User: Which surface does this antibody Fv cover on its target, a DUF5988 family protein from Streptomyces?

Target: MSEADTRSGKVKVVLQGGPPTLPKMFFLAHAAIVDRDRLVIAHCGRNEHFTFTGEVVELEGMGMPVAEWMYSTAIAE

Starting Fv: VH: QVQLVQSGAEVKKPGSSVKVSCKASGGSFNDKFAHWVRQAPGQGLEWIGRILPGVGLTNYNQKFKGRATITADKSTSTAYMELSSLRSEDTAVYYCARPGSGPFAYLEYWGQGTLVTVSS VL: QIQLTQSPSSLSASVGDRVTITCSASSSVNPIYWYQQKPGKAPKAWIYYTSNLASGVPSRFSGSGSGTDYTLTISSLQPEDFATYYCQQNQNGLLTFGGGTKVEIK

This is the structural model for those sequences.
């Protein structure tokens, strides 16, 4: 799996932690990546911030990167 | 860019404890795991554990659970590893390491190592 | 806990030889990472995500494998490749290293 594949929208990320209403698997293309390291997901009026752990989970022959929840910030209205 | 500077060498007696520090500069401290790895003389690499400083999440190699404590001080960008009940087989170089950027990051940045000698 | 067994533990080869190092896992892992270490120095990241060369790594190095069996290959051994190579896995946030393979130049 290449970095180009992660940008194409084919790849899901496995989310650990964070709000229970967030899906555990999330299309990487639907999230903002800040400084190539932090994954930011807008959810229920907040920005949820994750860091990639370096771990990969394999499902059906596809490797999915893992991101660990760090903190939540308010979305300005 | 990221630099990891560790505390100096230590000589300890069996049964005591040691606390090694690892100060990070040139990058984000809070949102990247800091890892601790040791290497006994003439031996291979052995992972001790890690911490995510922003939230305090830790994971340990089961071998060291109960003896190793990994902490972080966000205000000084410094990670710590404390090992208690030292034995002669704990003589090793202790490294801190941090991942690089991206979803498939590897341990890219390594400290210079801290020699801990446990002698009776 | 996943164990990684490297083979051979050491080898001697001549400049220009093709060298293959194996890493076998006690259960399926994905991916494997490789580190190079020279005496008295910290390890250097060498191959990430099984087959990608870290920055500055010469193209004579390659990595491959899947499941439980992984390899690092040097297509034409050079004198600067004299080092110990370690494989590493990180399933479930728990890292383990292989025992290392020491490569010596004849």

Advisor: It lies across the target's strands and connecting loop from T51 to E58 and the strand residues from P65 to M70, also reaching R36, D37 and the N-terminus. All structures and binding outcomes here are computed, not measured. Numbering runs sequentially along each chain, and each step builds on the baseline, the best design so far.

User: What does heavy-chain G102D with light-chain N90R+G93H do?

Advisor: Originally these positions hydrogen-bond to the target: G102 to R36 and D37, N90 to G54, and G93 to E55. The variant ranks worse. No reliable pose emerges to show why.

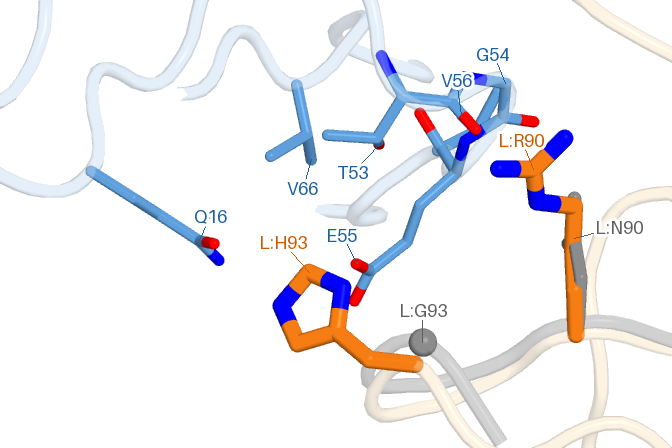
Light-chain N90R+G93H overlaid on the earlier pose near target G54 and E55, with old side chains gray, new ones orange and target residues blue. The close-ups each come from a single predicted structure, whose polar contacts are dashed; some don't hold up in repeat predictions, and the text doesn't count them.

User: And light-chain N30M+Y33T+N90R?

Advisor: N30 rests against target E58, while Y33 grazes target G54 and N90 bonds to its backbone. This step is expected to reduce affinity. Its pose is uncertain, though both setbacks share N90R, hinting that arginine fits poorly there.

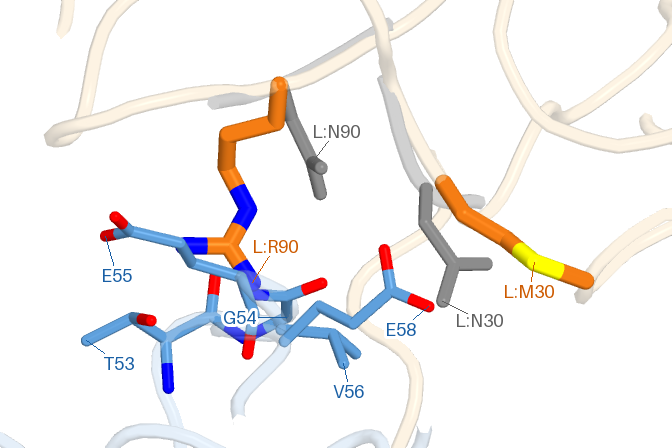
Light-chain N30M+N90R overlaid on the earlier pose near target G54 and E58.

User: What about heavy-chain L57R with light-chain N30S+P31Y?

Advisor: The old residues touch target E68, E58 and V56, respectively. The variant ranks far better and becomes the baseline. Heavy-chain R57 and R50 both form salt bridges with target E68, and R57 bonds to the backbone of target W69. Light-chain S30 bonds to the backbone of target E58, while Y31 covers target V56, E58 and G63. Charge pairing and broader aromatic packing probably help, but their shares cannot be separated.

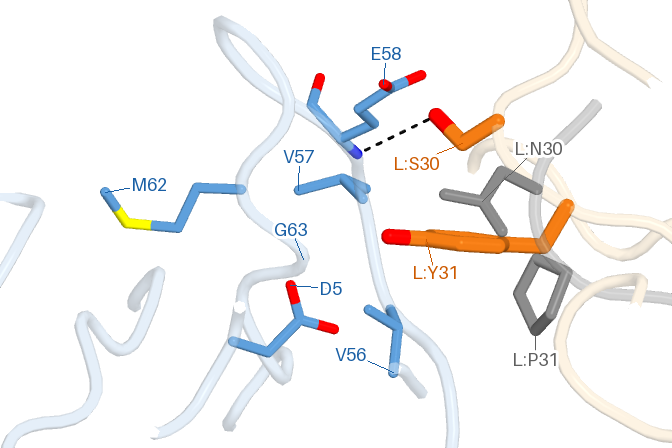
Light-chain N30S+P31Y beside target V56, E58 and G63.

User: How does heavy-chain R57G+G102T with light-chain N52D fare?

Advisor: R57 holds target E68 and W69, G102 skims the stretch around target R36, and N52 brushes target M1 and S2. The step is predicted to destabilize the complex greatly. The pose shifts and G57 makes no lasting contact, so the lost salt bridge is a plausible contributor.

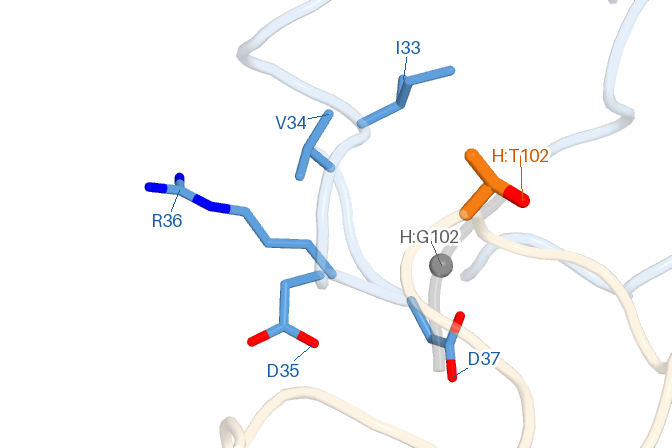
Heavy-chain G102T beside target I33 and D37.

User: What follows from heavy-chain K32W with light-chain S30I+Y31K?

Advisor: K32 pairs with target D37, while S30 and Y31 cover target V56 to E58. A large reduction in affinity is expected. The variant cannot be placed confidently, but giving up both a salt bridge and an aromatic surface may explain it.

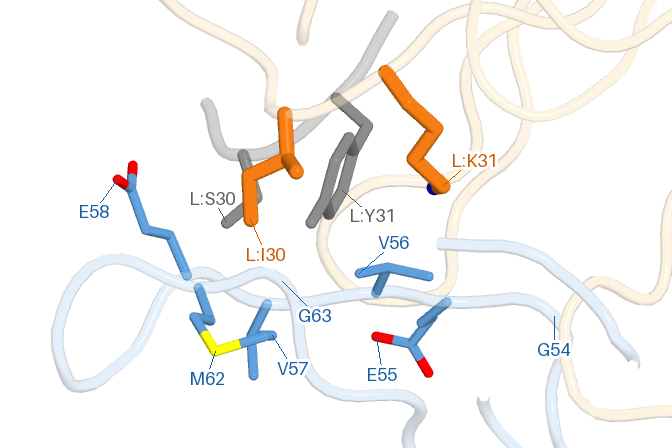
Light-chain S30I+Y31K near target V56, E58 and G63.

User: And heavy-chain D31L with light-chain G93A?

Advisor: D31 forms a salt bridge with target R38, and the G93 backbone bonds to target E55. This ranks worse. L31 still touches target R38 but cannot pair with its charge, and A93 loses the hydrogen bond. Either loss could matter.

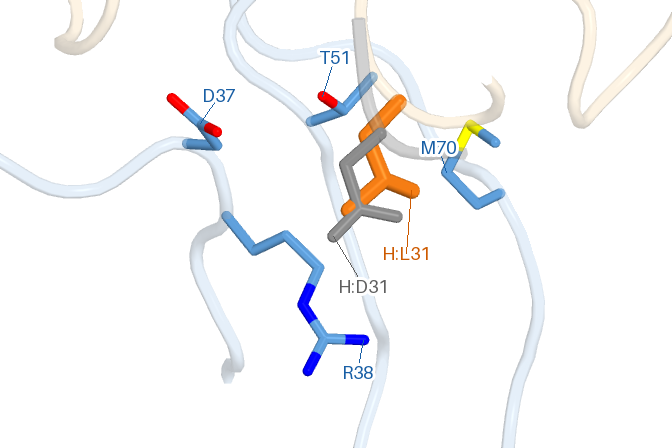
Heavy-chain D31L beside target R38 and T51.

User: What does heavy-chain P99L with light-chain A54L change?

Advisor: Neither old residue touches the target consistently. The pair is expected to enhance affinity and is carried forward. Heavy-chain L99 now lies against target T53, while light-chain L54 stays out of contact. The added packing is the likelier cause, although neither substitution appears alone.

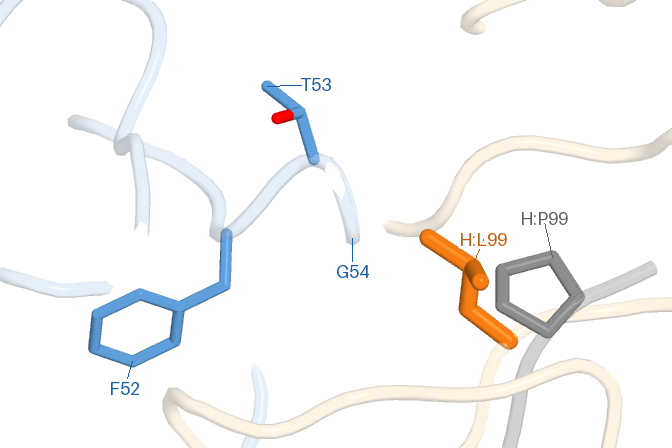
Heavy-chain P99L beside target F52, T53 and G54.

User: How about heavy-chain L99T+S101Y+G102P?

Advisor: L99 meets target T53, S101 meets target R36, and G102 grazes target R36 and F52. The result ranks far worse. There is no dependable pose, though proline and a bulky tyrosine might distort this loop.

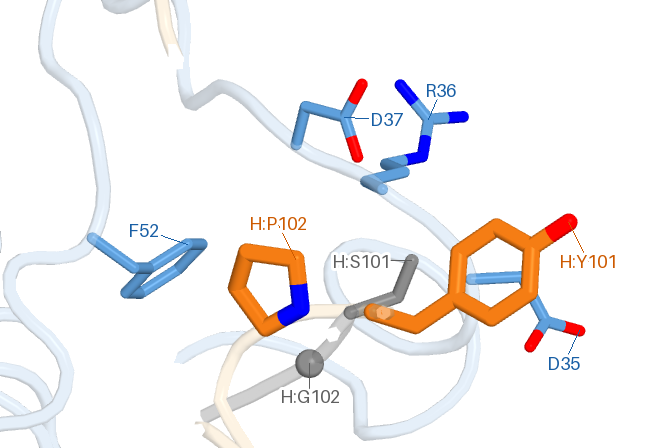
Heavy-chain S101Y+G102P near target R36, D37 and F52.

User: And heavy-chain G102H+P103G with light-chain V29G?

Advisor: Beside the lightly engaged G102, P103 nestles against target L28, F52 and P65; V29 has no steady contact. Strong destabilization of the complex is predicted. The pose moves, G103 scarcely reaches that hydrophobic patch, and light-chain N90 loses its bonds to target G54 and V56. Proline probably supplies both packing and loop shape.

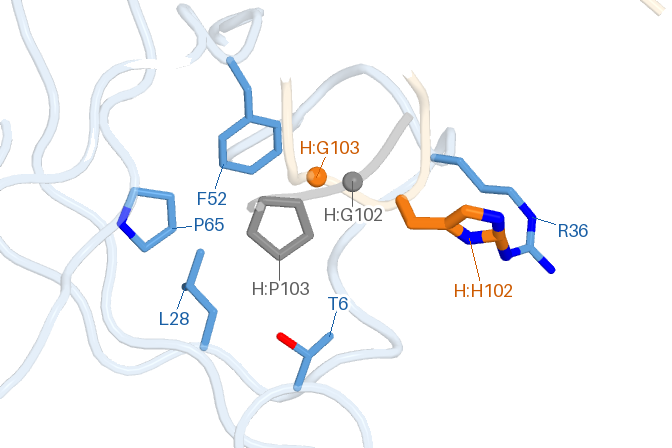
Heavy-chain G102H+P103G near target L28, R36, F52 and P65.

User: What happens with heavy-chain D31N+L52Y and light-chain N92R?

Advisor: D31 pairs with target R38, L52 touches target T51, and N92 shares a backbone hydrogen bond with target V56. This is expected to reduce affinity sharply. Neutral N31 loses the salt bridge, Y52 reaches target M70 as heavy-chain V55 loses it, and R92 bonds to target E55 instead. Lost charge pairing and crowding may both contribute.

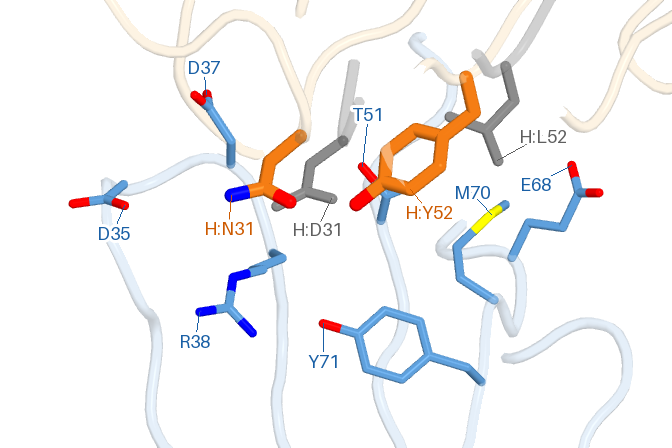
Heavy-chain D31N+L52Y beside target R38, T51 and M70.

User: And light-chain S30N+N92G?

Advisor: In this baseline S30 only brushes target V56, E58 and G63, and N92 has its bond to V56. The ranking is essentially unchanged, so the baseline stays. N30 settles against target V56 and G63, and G92 keeps the backbone bond, which apparently needs no side chain.

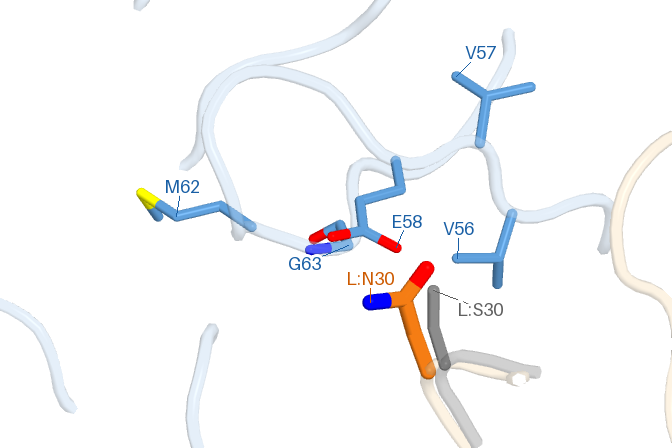
Light-chain S30N beside target V56, E58 and G63.

User: What about heavy-chain K32R+P103I with light-chain N92G?

Advisor: K32 touches target D37, P103 covers the patch around target F52, and N92 bonds to target V56. The step is predicted to destabilize the complex. R32 gains a salt bridge with target D37 and I103 keeps the patch, but light-chain N90 and G92 both lose their bonds to target V56, which may outweigh the gain.

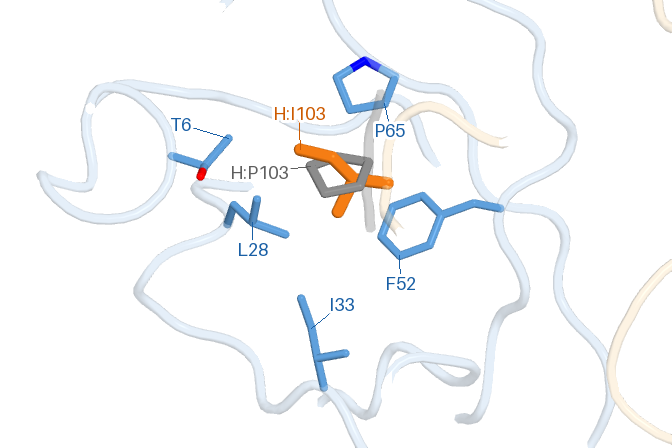
Heavy-chain P103I beside target L28, F52 and P65.

User: How does heavy-chain G102I with light-chain N92H compare?

Advisor: G102 lightly touches target R36 and F52, and N92 bonds to target V56. The variant ranks far worse. Yet I102 packs against target I33, D37 and F52, and H92 keeps the bond. Although heavy-chain S101 loses target R36, the contacts do not explain so large a drop.

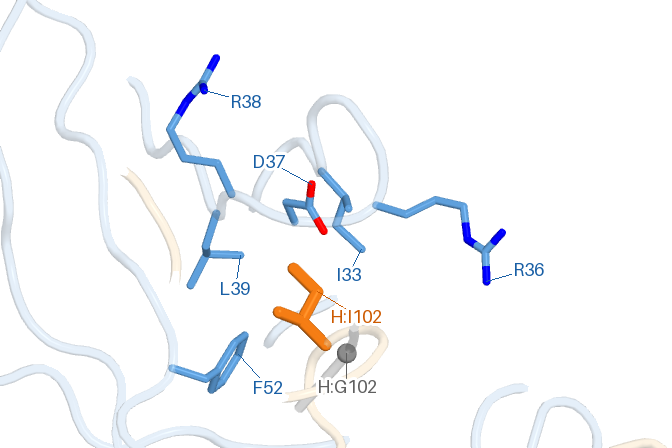
Heavy-chain G102I beside target I33, D37 and F52.

User: And light-chain S30N+Q91K?

Advisor: Both old residues merely skim the target around V56 and E58. Predicted affinity stays about level, and neither substitution is kept. N30 bonds to the backbone of target E58, while light-chain Y31 loses its bond to target G63, so gains and losses may cancel.

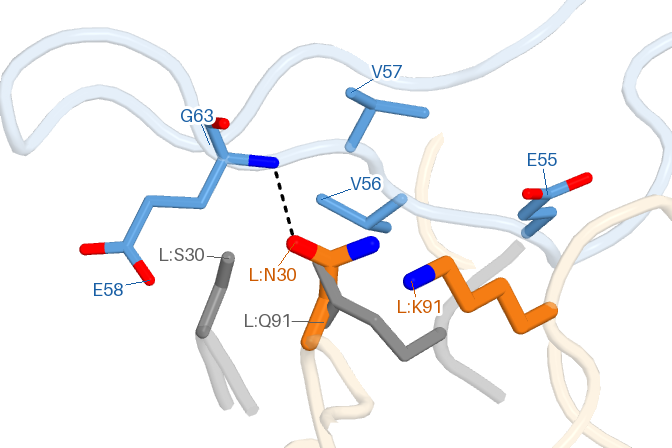
Light-chain S30N+Q91K near target E55, V57 and E58.

User: What does heavy-chain G102H with light-chain Y31F+N92G do?

Advisor: G102 grazes target R36 and F52. Y31 covers target V56 and G63, bonding to the latter's backbone, and N92 bonds to V56. A steep reduction in affinity is expected. F31, lacking the hydroxyl, keeps only target V56, and both light-chain backbone bonds to that residue disappear. These losses may contribute, as may replacing the heavy-chain glycine.

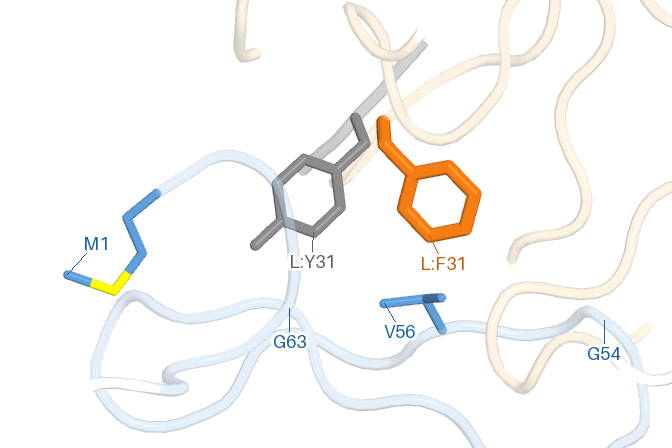
Light-chain Y31F beside target V56 and G63.

User: Which design ranks best overall?

Advisor: The one carrying heavy-chain L57R+P99L and light-chain N30S+P31Y+A54L. It ranks far better than the start, with moderate confidence in its predicted interface.

Its sequence: VH: QVQLVQSGAEVKKPGSSVKVSCKASGGSFNDKFAHWVRQAPGQGLEWIGRILPGVGRTNYNQKFKGRATITADKSTSTAYMELSSLRSEDTAVYYCARLGSGPFAYLEYWGQGTLVTVSS VL: QIQLTQSPSSLSASVGDRVTITCSASSSVSYIYWYQQKPGKAPKAWIYYTSNLLSGVPSRFSGSGSGTDYTLTISSLQPEDFATYYCQQNQNGLLTFGGGTKVEIK

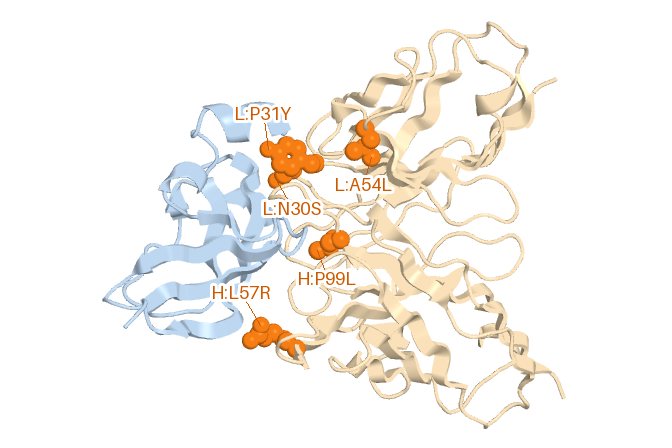
The whole final complex, with the target pale blue, the binder pale orange and side chains that differ from the start as orange spheres.

User: So what does this target want from a binder?

Advisor: On the heavy chain, the predictions favor complementary charges, with R50 and R57 facing target E68 and D31 facing target R38. They also favor nonpolar packing by L99 on target T53 and by P103 on target L28, F52 and P65. On the light chain, they favor tyrosine at 31 over target V56 and G63, and hydrogen bonds from N90, N92 and G93 to target G54 through V56. Light-chain position 30 accepts serine or asparagine.

They disfavor removing those charges, placing arginine at light-chain 90, and replacing heavy-chain G102. Every variant lacking that glycine ranks worse, perhaps because the loop needs its small size or backbone freedom. Since the substitutions always come in groups, each single-position preference remains an inference.